# A nanobody at the surface of an NlpC/P60 domain

The surface covered by the binder was a patch of helices and adjoining loops on an NlpC/P60 domain-containing protein from Hyphomicrobiales. The binder was a nanobody of 114 residues. Every structure and every effect on binding described here was predicted by computation, and none was measured.

Target sequence: MPDRLSAWQLEAFSRLIGAPYDPENRAPGFHCWGAFCAAQEILGRAGFPEFVPDSMTNRARIAALTGHPERGRWREIAAPEHGCAVLMGRSSLPIHIGCWLAIDGGGVLHAVPGPGVVFETLSRLRLASWRCITFHLPV

Starting nanobody: QVQLVETGGGLVQPGGSLRLSCTASGFTLSKYANTWYRQAPGKQRELVAVILRYIDDSNYTDSVRGRFTISRDNTKNMVYLQMNSLKPEDTAVYYCNVMGGDSWGQGTQVTVSS

Structure prediction before any mutation:
């Protein structure tokens, strides 16, 4: 994917950022997987399967993110690249997902309870106690 | 096997209207962002319109903005392109696809004769 966003993509992301959080991904709200899929769609990638709602327990979310059929088709990368998936956990097991965008020095677009869909730097994510952050690209 | 079928093209005078339809077999269109492209003779295929799945938003190339409207009917597994105020430069074969798709249907010819 190109690192630069088109004018249309920037407009689409500006409409996605600020959308409310909804653990059931009900319009107009997003849960973490839904926001990730919306971001991928704006970047021209699609075909991601449905996930369980964020309202489920952390155990269920870990199982969905680690056992997800699409996960076997992603490779982990050492540093973030434009459009990659960002898996986040309070421990080594992920409970949250976002999308890396190479804008404004780089950051993660993700849906967060409270503020909704936001764009945050890695420094801000670590201050928010996301201790394990890994980056993944589809193969 | 995945197939896309475009219909609704035809011959129309400048200022006229046409409504194109897209159907798919072998998959569900509403699981993807949907696109319309067009290809005029001797030119590259160009994106005309996109309708996003997740944020219920649409976008258009500048030459058709305000004249064309993409929409979909998820209950019928159909995507549409409403084409108003048609101009001779809109003459092309029109193709639907899903975002990122690399399989193309036969397209539907739109001819705007002055």
């Amino acid at each position: 994917m190109p690192d630069r966003l088109s004018a249309w993509q920037l407009e689409a992301f500006s409409r996605l950022i600020g959308a409310p959080y909804d653990p059931e991904n009900r319009a107009p709200g997003f849960h973490c997987w839904g926001a990730f899929c919306a971001a991928q769609e704006i970047l021209g990638r699609a075909g991601f399967p449905e996930f369980v709602p964020d309202s489920m327990t952390n155990r269920a979310r870990i199982a969905a993110l680690t056992g997800h059929p699409e996960r076997g088709r992603w490779r982990e990368i050492a540093a973030p690249e434009h459009g990659c998936a960002v898996l986040m956990g309070r421990s080594s097991l992920p409970i949250h997902i976002g999308c890396w965008l190479a804008i404004d020095g780089g950051g993660v677009l993700h849906a967060v309870p409270g503020p909704g869909v936001v764009f945050e730097t890695l420094s801000r994510l670590r201050l928010a106690s996301w201790r394990c952050i890994t980056f993944h690209l589809p193969v | 096997q995945v197939q896309l079928v475009e219909t609704g093209g035809g011959l129309v005078q400048p200022g006229g209207s046409l409504r194109l339809s897209c159907t798919a077999s072998g998959f569900t269109l509403s699981k993807y962002a949907n696109t319309w492209y067009r290809q005029a003779p001797g030119k590259q295929r160009e994106l005309v319109a996109v309708i996003l799945r997740y944020i219920d938003d649409s976008n258009y190339t500048d030459s058709v903005r305000g004249r064309f409207t993409i929409s979909r009917d998820n209950t019928k597994n159909m995507v549409y392109l409403q084409m108003n105020s048609l101009k001779p430069e809109d003459t092309a074969v029109y193709y639907c696809n899903v975002m990122g798709g690399d399989s193309w249907g036969q397209g539907t010819q739109v001819t705007v004769s002055s």

Residues were numbered sequentially along each chain, not by an antibody scheme. A script chose the edits, all of them in the nanobody, and each mutant was built on and compared with the incumbent, the best design up to that point.

## The CDR1 and CDR2 loops

The starting design had no reliable placement on the target, so its residues had no known partners. The first mutant, A33L, enlarged a small side chain in CDR1. Computed binding went down, and the edit was dropped. The placement remained uncertain, leaving no contacts to explain the decline.

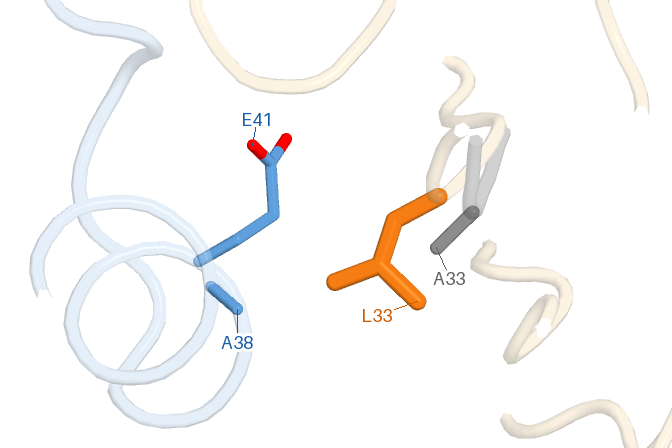
A33L near target Ala38 and Glu41, with the old binder laid onto the new pose; in the close-ups the old side chain is gray, the new one orange and the target's residues blue. Throughout, dashed lines are the polar contacts of just the one model drawn; the text counts only contacts that most of the models share.

L52Q exchanged a hydrophobic CDR2 residue for a polar amide. It was predicted to destabilize the complex and was discarded. A loss of nonpolar surface may have mattered, but this mutant also lacked a trustworthy pose.

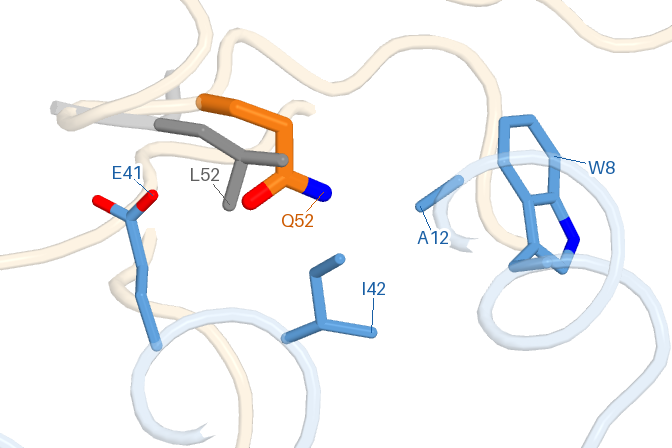
L52Q with target Trp8, Ala12, Glu41 and Ile42.

V50F/N59M put larger, hydrophobic side chains at two CDR2 positions. Computed binding stayed about level, and the starting design remained the incumbent. The added bulk did not settle the nanobody in any one place.

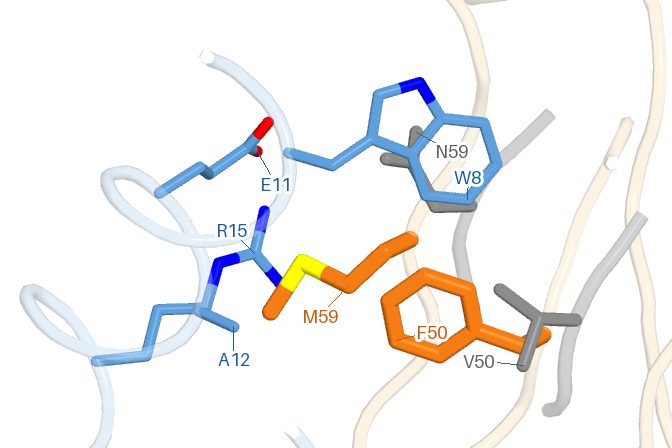
V50F/N59M with target Trp8, Glu11, Ala12 and Arg15.

L52M/Y54I/D57E altered three CDR2 residues while retaining their broad character, two largely nonpolar and one acidic. The complex was predicted to be about as stable as before, and the edits were not kept. Its geometry was still unresolved.

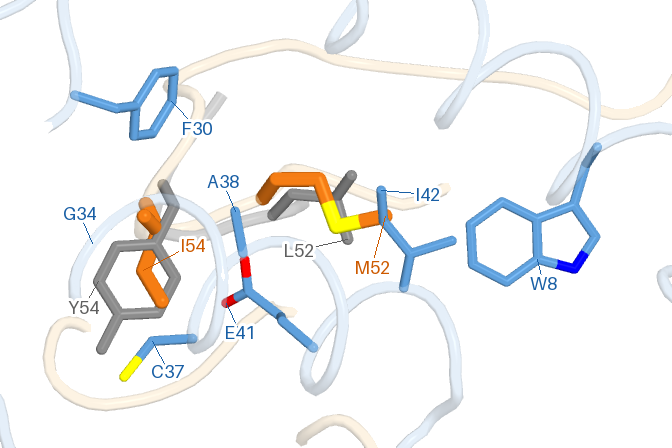
L52M and Y54I with target residues including Trp8, Phe30, Ala38, Glu41 and Ile42.

L52E/Y54P introduced a charge and a backbone-restricting proline into the same loop. Computed binding fell, and the pair was set aside. Either edit could have been responsible, and no dependable pose was available to distinguish them.

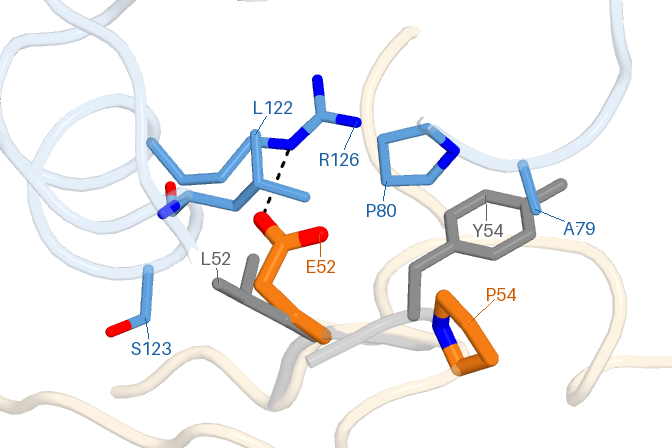
L52E/Y54P, with the old binder laid onto the new pose, and target Ala79, Pro80, Leu122, Ser123 and Arg126.

S58D added a negative charge to CDR2 in place of a serine with no known partner. This edit was predicted to stabilize the complex, and the mutant became the incumbent. The model now had an interface that could be read, yet Asp58 made no consistent contact with the target. Its effect may have been indirect, perhaps through the shape of the loop.

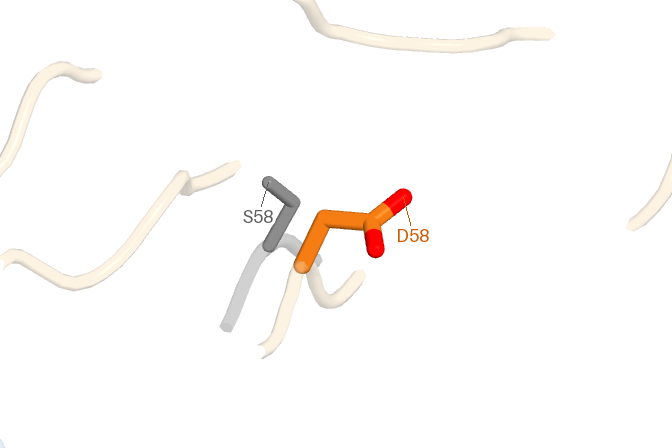
S58D, with no target residue close enough to be drawn.

## The helical face and its adjoining loop

I55L/G100D edited CDR2 and CDR3 together. Ile55 had rested against target Leu16 and Ile42, while Gly100 had only grazed target Gly44. Computed binding went up, and both edits were carried forward. Leu55 lay against target Ala12, Leu16 and Phe30, and Asp100 met target Arg45 and Ala46, forming a hydrogen bond to the backbone of the latter. The binder's Leu52 also gained contact with target Trp8, and its Met99 with target Ala46. Leucine, which branches farther from the backbone than isoleucine, may have fitted the nonpolar patch better, while aspartate supplied an acceptor that glycine lacked. Their contributions could not be separated.

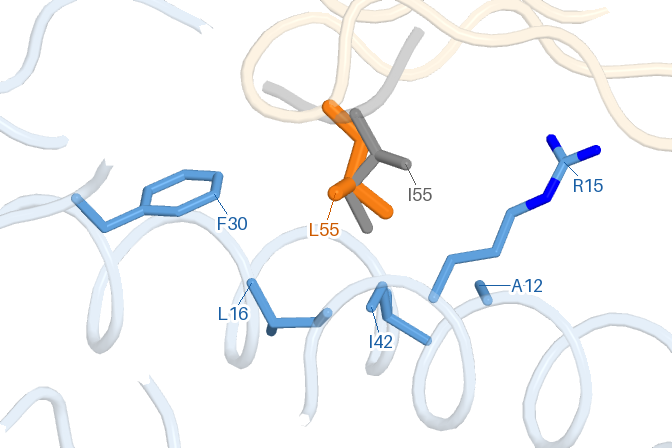
I55L with target Ala12, Arg15, Leu16, Phe30 and Ile42.

D57T removed a CDR2 carboxylate that had lain against target Arg15 and formed a salt bridge with it. The edit was predicted to stabilize the complex and joined the incumbent. Thr57 only brushed the arginine. Elsewhere the binder's Leu52 gained contact with target Ile42, and its Asn59 lost a hydrogen bond to the backbone of target Trp8. Exposed salt bridges often contribute little because water competes for both charges, so this one may have been worth less than the added hydrophobic packing.

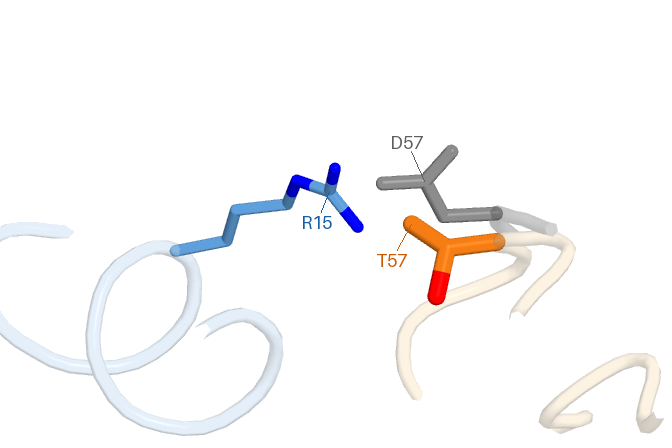
D57T beside target Arg15.

## Target Glu41 and the surrounding contacts

In A33G/R53K, the outgoing alanine had pressed against target Glu41. The outgoing arginine had hydrogen-bonded to Glu41 through its backbone and formed a salt bridge with target Glu50. Computed binding rose, making this mutant the incumbent. Gly33 made only slight contact with Glu41, and Lys53 preserved both of the arginine's interactions. New hydrogen bonds joined binder Thr57 to target Arg15 and binder Asn59 to target Glu11, while the contact of binder Leu52 with target Ile42 and a salt bridge from framework Arg65 to target Glu11 disappeared. Removing the methyl group may have let the nanobody seat differently, although neither edit was tested alone.

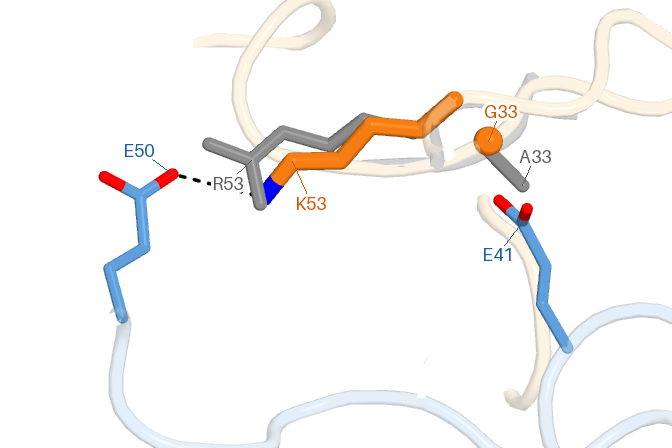
A33G/R53K with target Glu41 and Glu50.

G33A/K53S restored the alanine at the edge of target Glu41 and replaced the lysine that bridged to target Glu50. It was predicted to destabilize the complex severely and was rejected. Ala33 again pressed on Glu41, and Ser53 kept the backbone hydrogen bond and added another to that residue, but the salt bridge was gone. Although binder Leu55 gained contact with target Ile42, CDR3 lost both the contact of Met99 with target Glu41 and the hydrogen bond from Asp100 to target Ala46. Earlier incumbents had tolerated Ala33, so the loss of the long, basic side chain was a plausible but unproven cause.

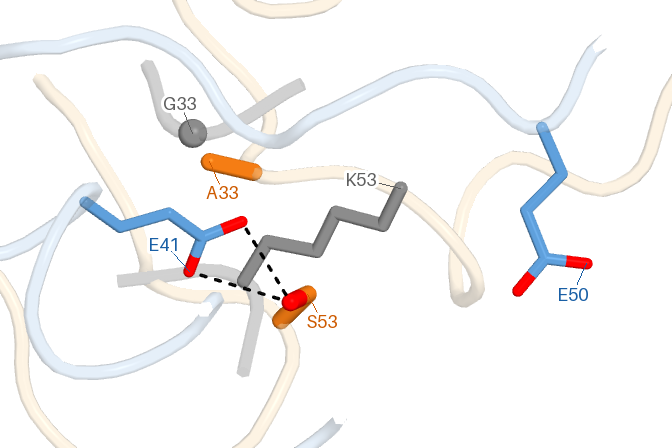
G33A/K53S with target Glu41 and Glu50.

L55V/N59L/D100I changed three separate contact points. Leu55 had covered target Ala12, Leu16 and Phe30; Asn59 had touched target Trp8 and hydrogen-bonded to Glu11; and Asp100 had lain along target Gly44 to Ala46, bonded to the Ala46 backbone. Computed binding dropped sharply, and the incumbent stood. Val55 touched target Arg15 and Leu16 but no longer Ala12 or Phe30. Leu59 lay on target Trp8, Glu11 and Ala12, and Ile100 retained only target Ala46, neither making a hydrogen bond. The Arg65 salt bridge returned, but binder Leu52 and Met99 lost packing. Shorter reach at position 55 and the loss of two polar anchors could each have contributed.

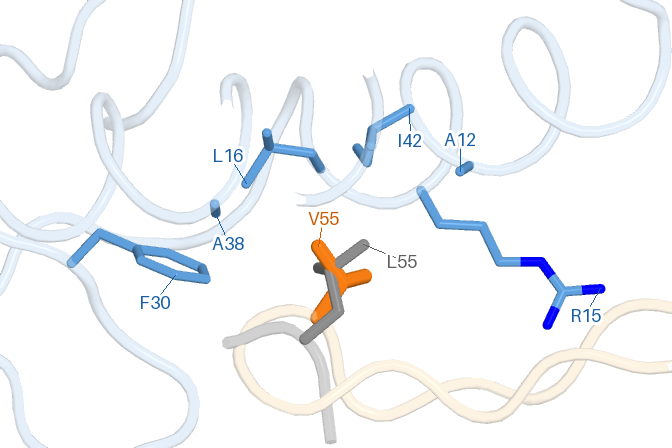
L55V with target Ala12, Arg15, Leu16, Phe30, Ala38 and Ile42.

Y54S/D56G/M99V made three side chains smaller. Tyr54 had lain on target Cys37, Ala38 and Glu41, with a backbone hydrogen bond to Glu41. Asp56 had had no regular partner, and Met99 had contacted target Glu41, Gly44 and Ala46. The combination was predicted to stabilize the complex, and all three edits were retained. Ser54 kept the Ala38 contact and the backbone bond and added a further hydrogen bond to Glu41. Gly56 remained without a partner, and Val99 touched the same residues as methionine had. The binder regained the contact of Leu52 with target Ile42 and the bridge from Arg65 to target Glu11, while losing the hydrogen bonds of Thr57 and Asn59. A small hydroxyl group probably suited the glutamate, though the gain belonged to the set as a whole.

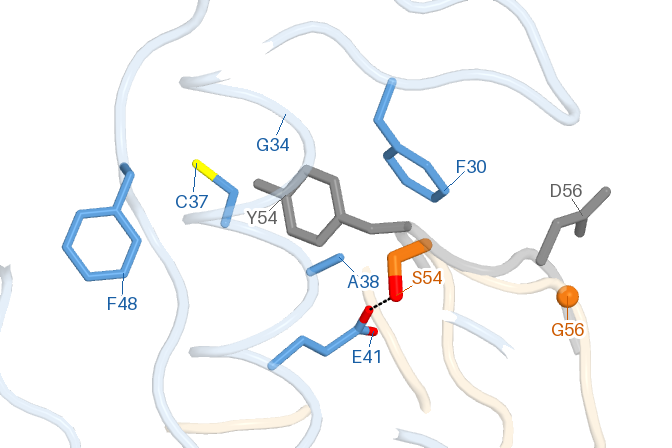
Y54S and D56G with target residues including Cys37, Ala38 and Glu41.

## The patch formed by target Ala12, Leu16 and Phe30

L55G removed the side chain that lay across these three target residues. Computed binding went down steeply, and the edit was discarded. The nanobody no longer had a reliable placement. As a lone edit, this was the clearest evidence that the model depended on Leu55, probably for the nonpolar surface it buried, although glycine may also have loosened the loop.

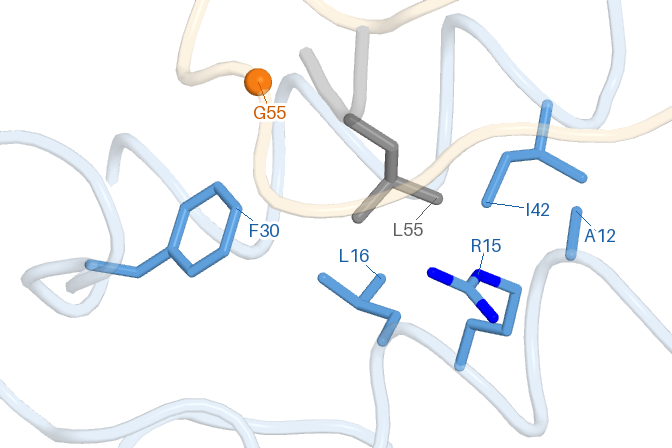
L55G with target Ala12, Arg15, Leu16, Phe30 and Ile42.

L55Y/D100A put an aromatic ring in place of the same leucine and removed the carboxylate that lay against target Arg45 and Ala46. A large destabilization was predicted, and neither edit was kept. No dependable pose remained. Tyrosine may have been too bulky for the patch, and alanine had no side-chain acceptor for the target backbone, but either alone might account for the result.

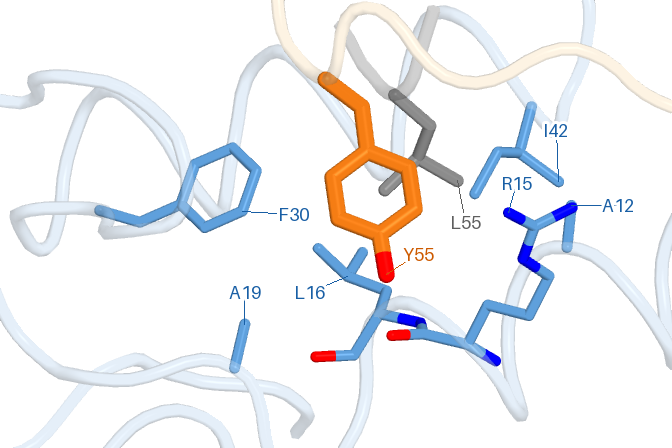
L55Y with target Ala12, Arg15, Leu16, Ala19, Phe30 and Ile42.

L52V/L55I replaced two leucines with β-branched residues. Leu52 had contacted target Trp8, Glu41 and Ile42, and Leu55 its usual three partners. Computed binding fell far below that of the incumbent, which was retained. The pose again became uncertain. Ile55 had been compatible with a readable interface earlier, so the shorter reach of Val52, or the two edits together in the remodelled loop, may have mattered.

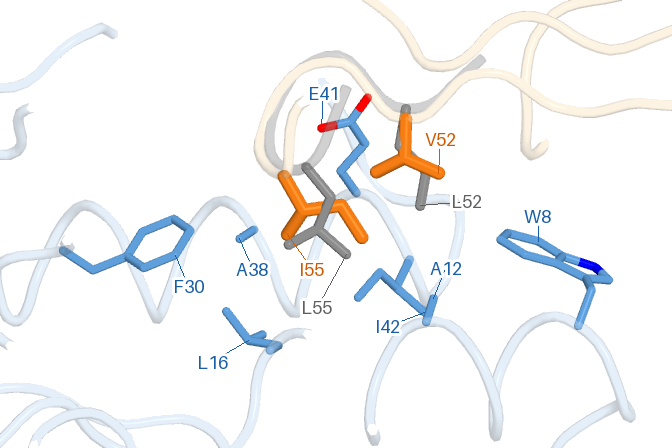
L52V/L55I with target Trp8, Ala12, Leu16, Phe30, Ala38, Glu41 and Ile42.

## The interface as a whole

The best design was the Y54S/D56G/M99V mutant, which differed from the start by A33G/R53K/Y54S/I55L/D56G/D57T/S58D/M99V/G100D. Its computed binding was far above that of the starting design, and its interface was modelled with confidence.

Final nanobody: QVQLVETGGGLVQPGGSLRLSCTASGFTLSKYGNTWYRQAPGKQRELVAVILKSLGTDNYTDSVRGRFTISRDNTKNMVYLQMNSLKPEDTAVYYCNVVDGDSWGQGTQVTVSS

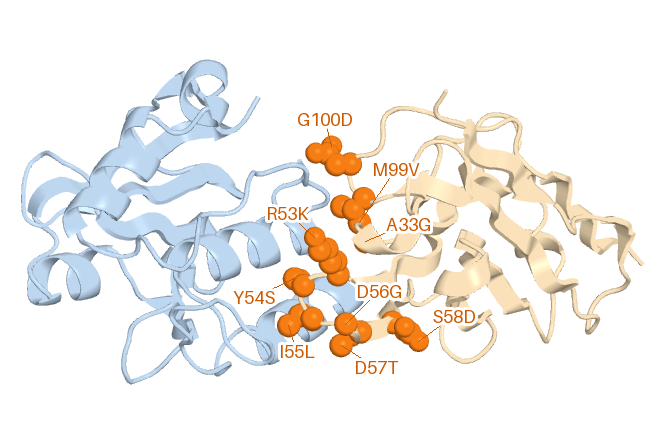
The final complex, with the target pale blue, the binder pale orange and the side chains that differ from the start shown as orange spheres.

The predictions favored a hydrophobic core centred on CDR2. Binder Leu55 covered target Ala12, Leu16 and Phe30, binder Leu52 spanned target Trp8, Glu41 and Ile42, and binder Leu47, Val50 and Asn59 also lay against Trp8. Around this core they favored well-placed polar groups: the backbones of binder Lys53 and Ser54 and the serine hydroxyl at target Glu41, and framework Arg65 opposite target Glu11. In CDR3, a nonpolar residue at position 99 and aspartate at 100 suited the target loop from Gly44 to Ala46. A basic residue at binder position 53 also appeared preferable, although its bridge to target Glu50 was not among the final contacts.

The predictions argued against replacing Leu55, placing a polar residue at binder position 52 or enlarging position 33 to leucine. Less directly, since other edits came with them, they disfavored serine at 53 and nonpolar residues at 100. They did not require a salt bridge to target Arg15, and they generally favored side chains of fitting shape and polarity over added bulk.